# Side-chain changes in a minibinder against a PadR-family protein

The starting design is a 63-residue, three-helix minibinder modelled against a PadR N-terminal domain-containing transcription regulator from Bacillales.

Target sequence: MSIRSQLLKGILDGCVLAVIEKEPVYGYILSKKLQQIGLQEISEGTLYPVLLRLQKNGWIHGEMRPSDSGPSRKYYELTEKGKSALDEITTEWQQIAAPVQLLLKGRSEDA

Starting design: SGLSPLEQQVKDMVLQKFMDDPKGFRKFYEDFKKAVNENSPDDPEFQRIVALQKELLKIIENQ

Predicted starting complex, target first:
Amino acid sequence: MSIRSQLLKGILDGCVLAVIEKEPVYGYILSKKLQQIGLQEISEGTLYPVLLRLQKNGWIHGEMRPSDSGPSRKYYELTEKGKSALDEITTEWQQIAAPVQLLLKGRSEDA
Amino acid sequence: SGLSPLEQQVKDMVLQKFMDDPKGFRKFYEDFKKAVNENSPDDPEFQRIVALQKELLKIIENQ
Repeated sequence: MSIRSQLLKGILDGCVLAVIEKEPVYGYILSKKLQQIGLQEISEGTLYPVLLRLQKNGWIHGEMRPSDSGPSRKYYELTEKGKSALDEITTEWQQIAAPVQLLLKGRSEDA
Repeated sequence: SGLSPLEQQVKDMVLQKFMDDPKGFRKFYEDFKKAVNENSPDDPEFQRIVALQKELLKIIENQ
């Protein structure tokens, strides 16, 4: 596992839930949205096991819907448990991110 | 048979990806398998899905 993958492993679930919260999406569109914000190597194939885990945990629900791009697709929405999980992930990340940023950025500013 | 409703829905989604983009399915399979092995290596449901994808690849690559 690369260093980047290790760093993302703990927060990727939150990123996926946050995209789904804004609008129902299916896997291809979800991968495109994550790539557009800078997570370039999150392919659809990499993403599907994350979606499966979130669905097994009861955090998202999939529903077949008509699509503009061909046959019906499985669109994902947050469950109430998923909304609560996203709230908790967001709160914990905000508490971790500031001190981590201070330590990692401060390396060059003190020299 | 032996499949949970969630497992069946996931298999249906994987089959749909295969039908939509058979030329890209090998990369999809390799990425999926890698992600499973890194995050859920001992989950039998995910391993069965990886095995399904491998069989679909044989169909494509062996005509």

Binder helix 2 lies along the target helix spanning E44 to K56. Helix 1 reaches both that helix and target K74 on a strand, while helix 3 meets target L52 and K56. All structures and binding effects here are computed predictions, not experimental measurements. Each design is compared with the parent sequence, the best so far, and every change is made in the binder.

## Q16→V and F32→L

Q16 in helix 1 only grazes target P71, while F32 in helix 2 rests on target Y48, P49 and L52. Set against the parent sequence, this design has inferior predicted binding. It has no reliable pose. Leucine may fill the ring's space poorly, although the valine could also contribute.

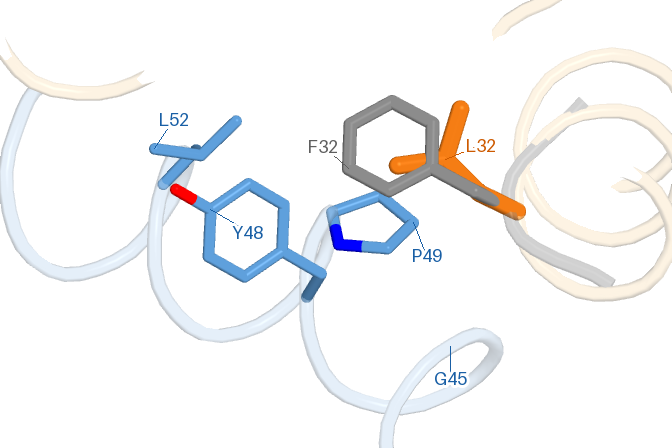
F32→L near target G45, Y48, P49 and L52, with the old side chain gray, the new one orange and target residues blue. These views use one predicted model apiece and draw its polar contacts as dashes; the text goes by what most predictions agree on, which may be fewer bonds.

## F28→L

F28 in helix 2 lies against target E44, G45 and Y48. Following this change, the binder is predicted to bind much less tightly. Its placement is uncertain. Glycine leaves the target backbone exposed, and a flat ring probably covers it better than a branched chain.

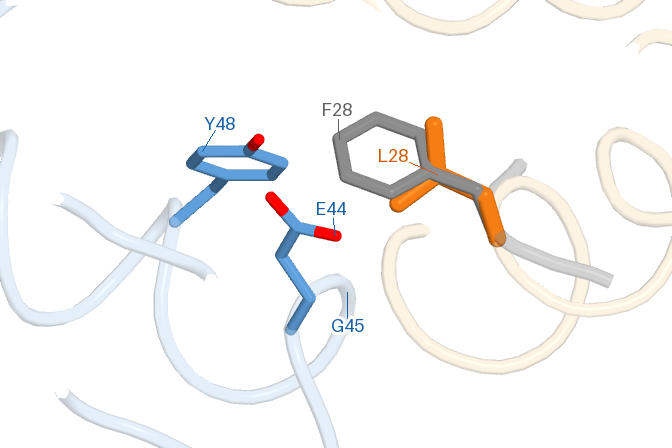
F28→L near target E44, G45 and Y48.

## V36→L

V36 in helix 2 touches target P49. The comparison with the parent sequence predicts about equivalent binding. Leucine keeps the same contact, apparently gaining nothing from its extra carbon. The parent sequence is retained.

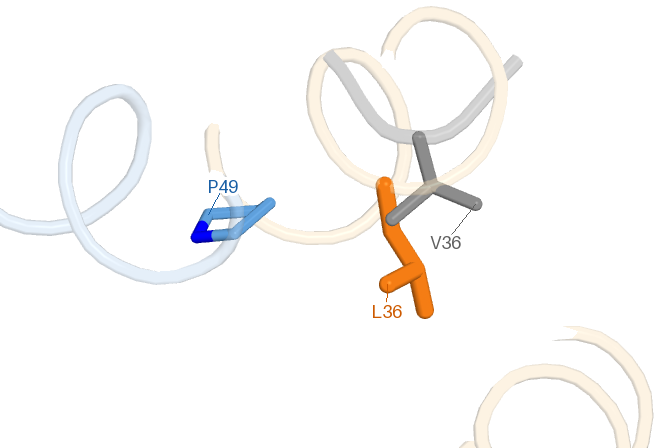
V36→L beside target P49.

## F28→G and E38→Q

Both positions are in helix 2, where F28 covers target E44, G45 and Y48, and E38 touches target M1. Against the parent sequence, predicted binding is far inferior. No dependable pose emerges. Glycine removes the ring and tends to destabilize helices, a likely cause, though the glutamine is not tested alone.

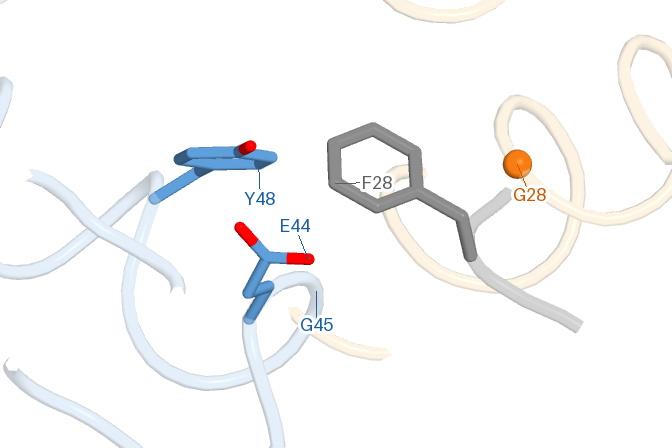
F28→G near target E44, G45 and Y48.

## M13→R and F46→L

M13 in helix 1 contacts target Y48 and K74, and F46 in helix 3 contacts target L52. With these changes, the binder is expected to bind far less tightly. The model cannot place it reliably. Arginine brings positive charge near target K74 and leucine offers less nonpolar surface, so either could be responsible.

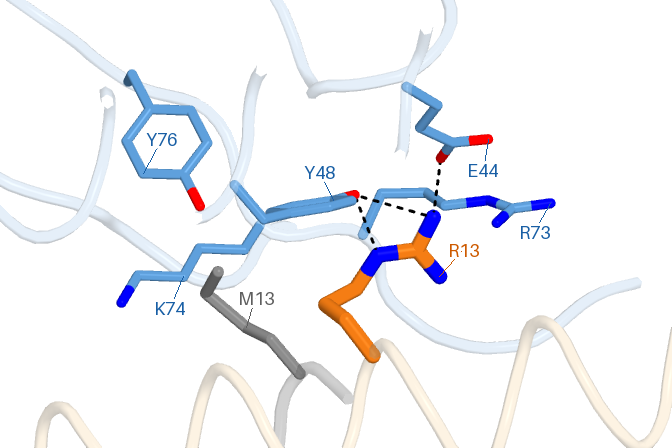
M13→R near target E44, Y48, R73, K74 and Y76.

## D31→L and A35→P

In helix 2, D31 hydrogen-bonds to target S43 and touches G45, while A35 sits against target T46 and P49. This pair is computed to bind far worse than the parent sequence. The pose is unresolved. Leucine cannot make the side-chain hydrogen bond and proline may distort the helix, but their effects cannot be separated.

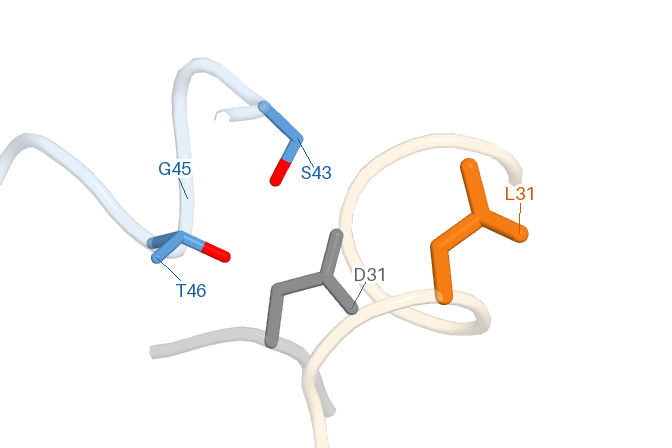
D31→L near target S43, G45 and T46, with the variant laid onto the earlier design's pose.

## E45→Q

E45 in helix 3 forms a salt bridge with target K56. Beside the parent sequence, the variant shows inferior predicted binding. No trustworthy pose is available, but glutamine has a similar shape and no charge, which suggests that the charge matters.

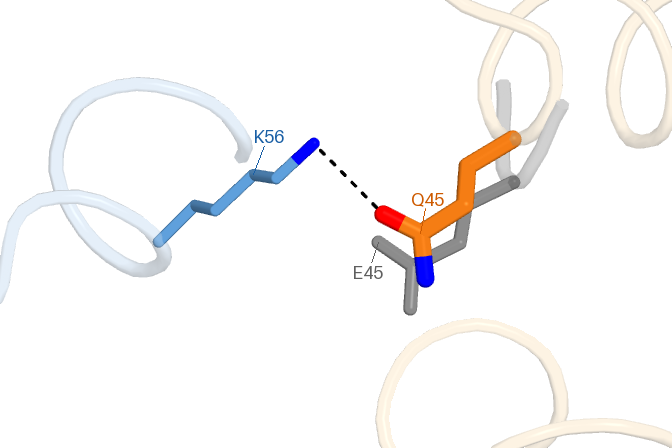
E45→Q beside target K56.

## V36→W

This change replaces the helix 2 valine that touches target P49. Afterward, the binder is predicted to bind much less tightly. It has no well-defined placement. Since leucine is tolerated, the bulkier indole probably exceeds the available space.

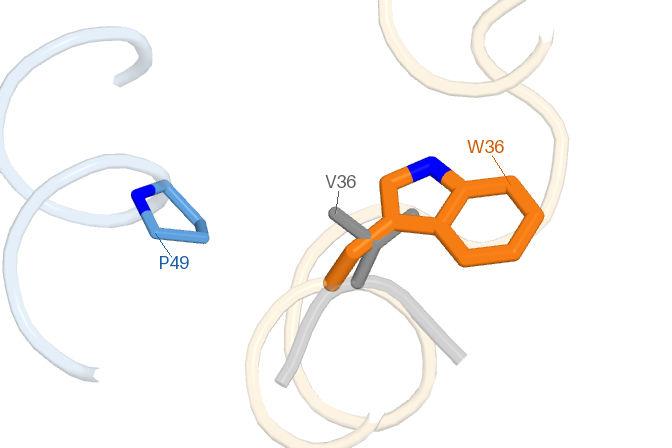
V36→W beside target P49.

## F25→Y and A35→Y

In helix 2, F25 has no persistent target contact, and A35 meets target T46 and P49. Predicted binding is better than for the parent sequence, and both changes are carried forward.

Y35 lies on target P49 and V50 and hydrogen-bonds to R53, while Y25 stays off the interface. Binder Q9 adds packing on target K74 and a hydrogen bond to Y76, binder F32 gains a backbone hydrogen bond with target G45, and binder V36 leaves target P49. Y35 is the more direct explanation, though an effect of Y25 is not excluded.

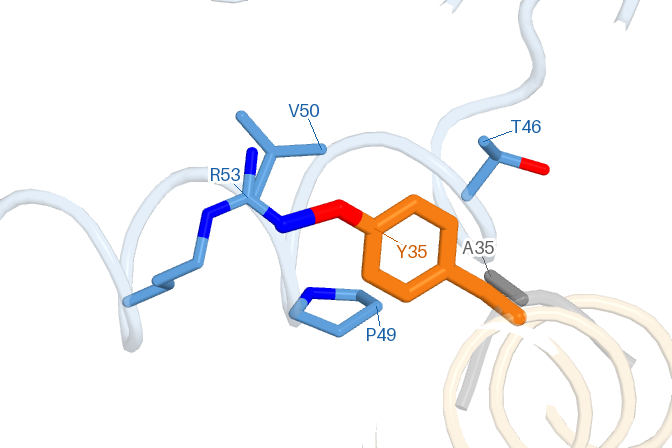
A35→Y near target T46, P49, V50 and R53.

## F32→V

F32 now combines its backbone bond to target G45 with packing on Y48, P49 and L52. Set against the parent sequence, the valine design is far inferior in predicted binding. V32 touches target G45, Y48 and P49 but loses L52 and the backbone bond, and binder Q9 loses its bond to target Y76. Valine appears too short to span this patch.

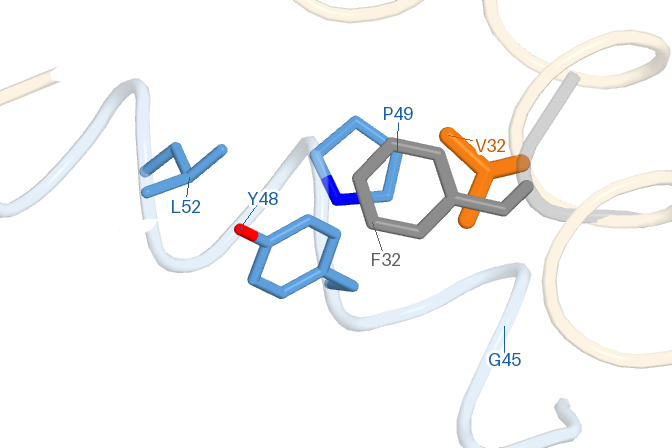
F32→V near target G45, Y48, P49 and L52.

## Q9→E and S40→L

Q9 in helix 1 hydrogen-bonds to target Q55, K74 and Y76, whereas the loop residue S40 has no lasting contact. Following these changes, the binder is predicted to bind more tightly, and it becomes the parent sequence. E9 keeps the packing on target K74 and forms a salt bridge with it. L40 leans on target R53, probably against its aliphatic stem. Either or both may supply the gain.

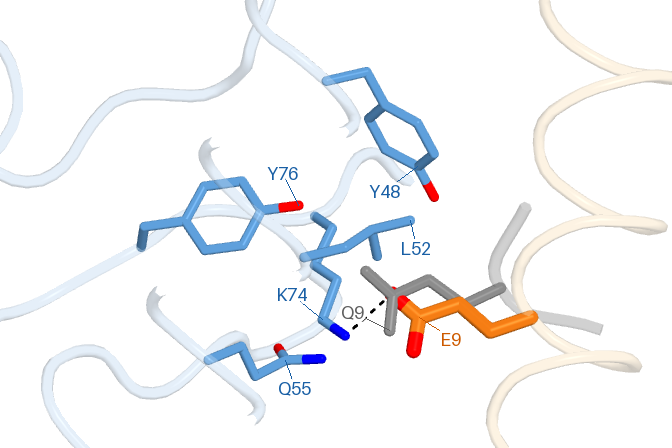
Q9→E near target Y48, L52, Q55, K74 and Y76.

## D20→N

D20, in the loop after helix 1, forms a salt bridge with target R73. The comparison predicts better binding than the parent sequence, so the change is kept. N20 makes no regular target contact, while binder V10 gains packing on target Y48. A small shift in seating is possible, but the contacts do not clearly explain the result.

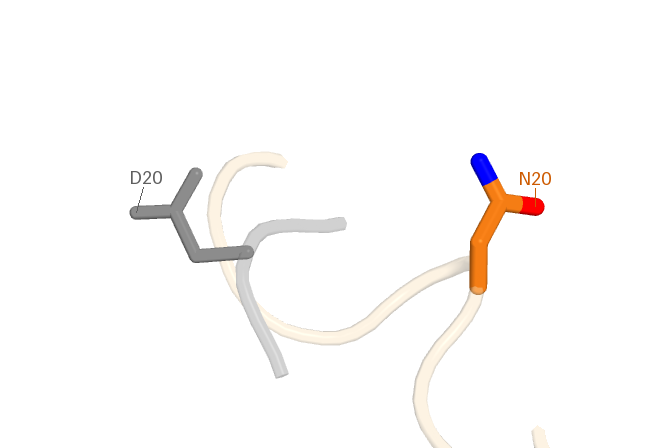
D20→N, with the old binder laid onto the new pose and no target residue close enough to draw.

## E9→I and F32→Y

E9 pairs with target K74 and, in the current model, hydrogen-bonds to Q55. F32 lies across target Y48, P49 and L52. Against the parent sequence, computed binding is far inferior. I9 only brushes target L52, Q55 and K74. Y32 retains the packing but not the backbone bond to target G45, and binder V10 leaves target Y48. The lost salt bridge, an awkwardly placed hydroxyl, or both may be responsible.

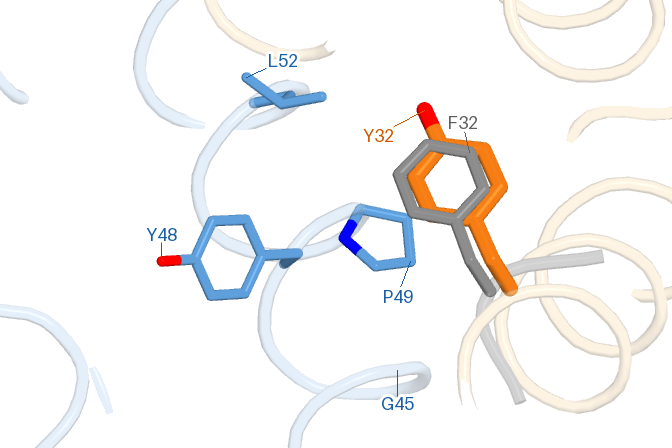
F32→Y near target G45, Y48, P49 and L52.

## L6→I

L6 in helix 1 now rests on target L52. With isoleucine, the binder is expected to bind about as tightly as the parent sequence. The contact persists, suggesting that either branching pattern fits. Leucine is retained.

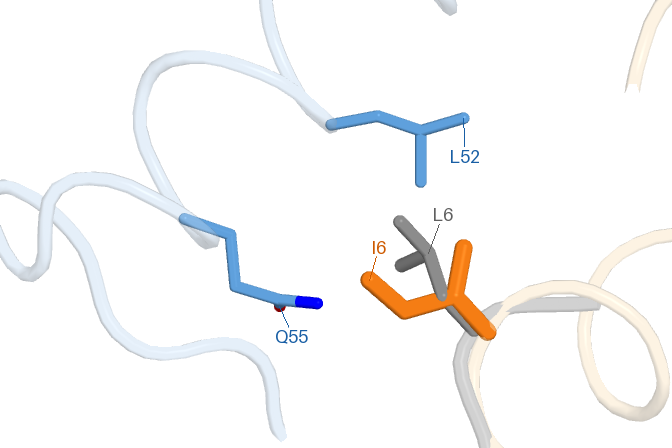
L6→I near target L52 and Q55.

## Y35→I

Y35 covers target P49 and V50 and hydrogen-bonds to R53. Relative to the parent sequence, this design is predicted to bind far worse. I35 reaches only target T46 and P49, as alanine did, and binder F46 loses a contact with target P49. The tyrosine's reach and hydroxyl thus appear to matter more than hydrophobicity alone.

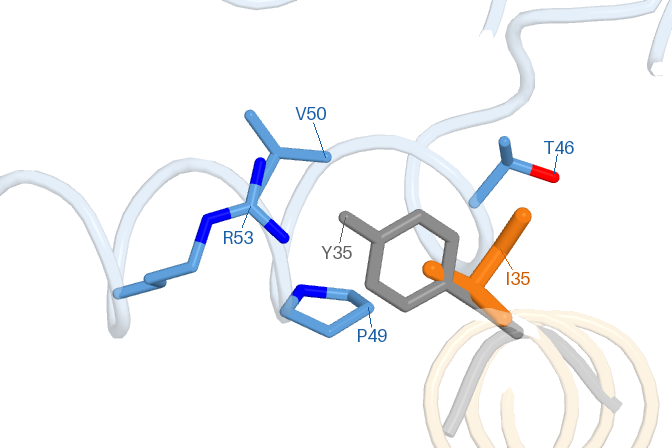
Y35→I near target T46, P49, V50 and R53.

## F28→V and E38→A

F28 still spans target E44, G45 and Y48, and E38 touches target M1. Compared with the parent sequence, predicted binding is far inferior. V28 keeps only target G45, and A38 scarcely reaches target M1 and K9. Losing the ring is a likely cause, given the result for F28→L alone, though the alanine may contribute.

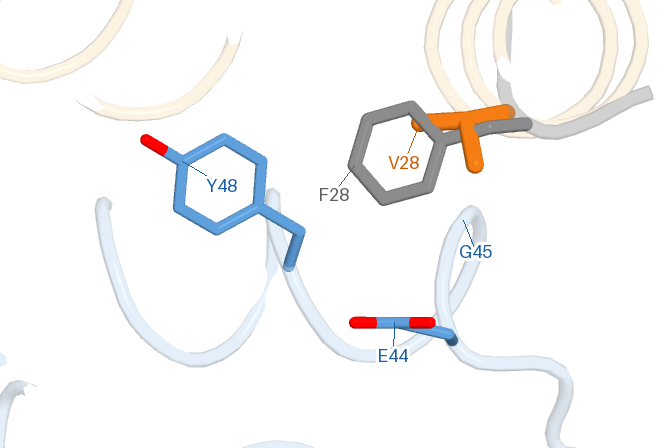
F28→V near target E44, G45 and Y48.

## Final design

The best design carries Q9→E, D20→N, F25→Y, A35→Y and S40→L. It is predicted to bind far better than the starting design, and its interface is modelled with confidence.

Final sequence: SGLSPLEQEVKDMVLQKFMNDPKGYRKFYEDFKKYVNENLPDDPEFQRIVALQKELLKIIENQ

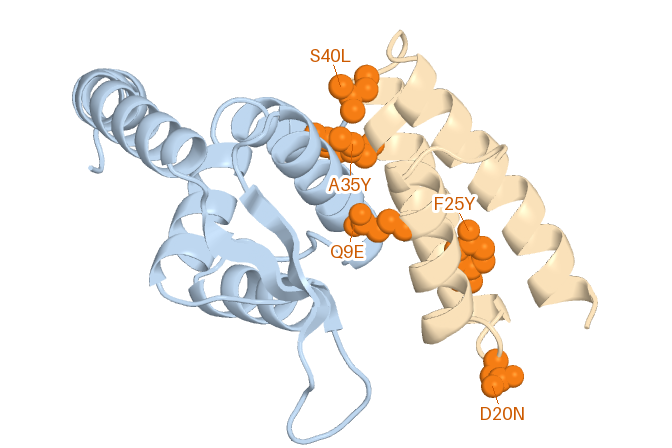
The whole final complex, with the target pale blue, the binder pale orange and side chains that differ from the start as orange spheres.

## What the target favors

The predictions favor aromatic side chains on binder helix 2: phenylalanine at 28 over target G45 and Y48, phenylalanine at 32 across target Y48, P49 and L52, and tyrosine at 35 reaching target V50 and R53. Every design with an aliphatic replacement for one of these rings has weaker predicted binding.

Around this core, they favor glutamate at binder 45 facing target K56 and, on evidence from paired changes, glutamate at 9 facing target K74 and leucine at 40 against target R53. Not every salt bridge helps, since asparagine is preferred to aspartate at binder 20. Binder positions 6 and 36 accept similar aliphatic residues, but tryptophan at 36 is disfavored. Binder M13, D31 and F46 are reasonable to keep, and helix-breaking residues in helix 2 reasonable to avoid, although none of these is tested in isolation.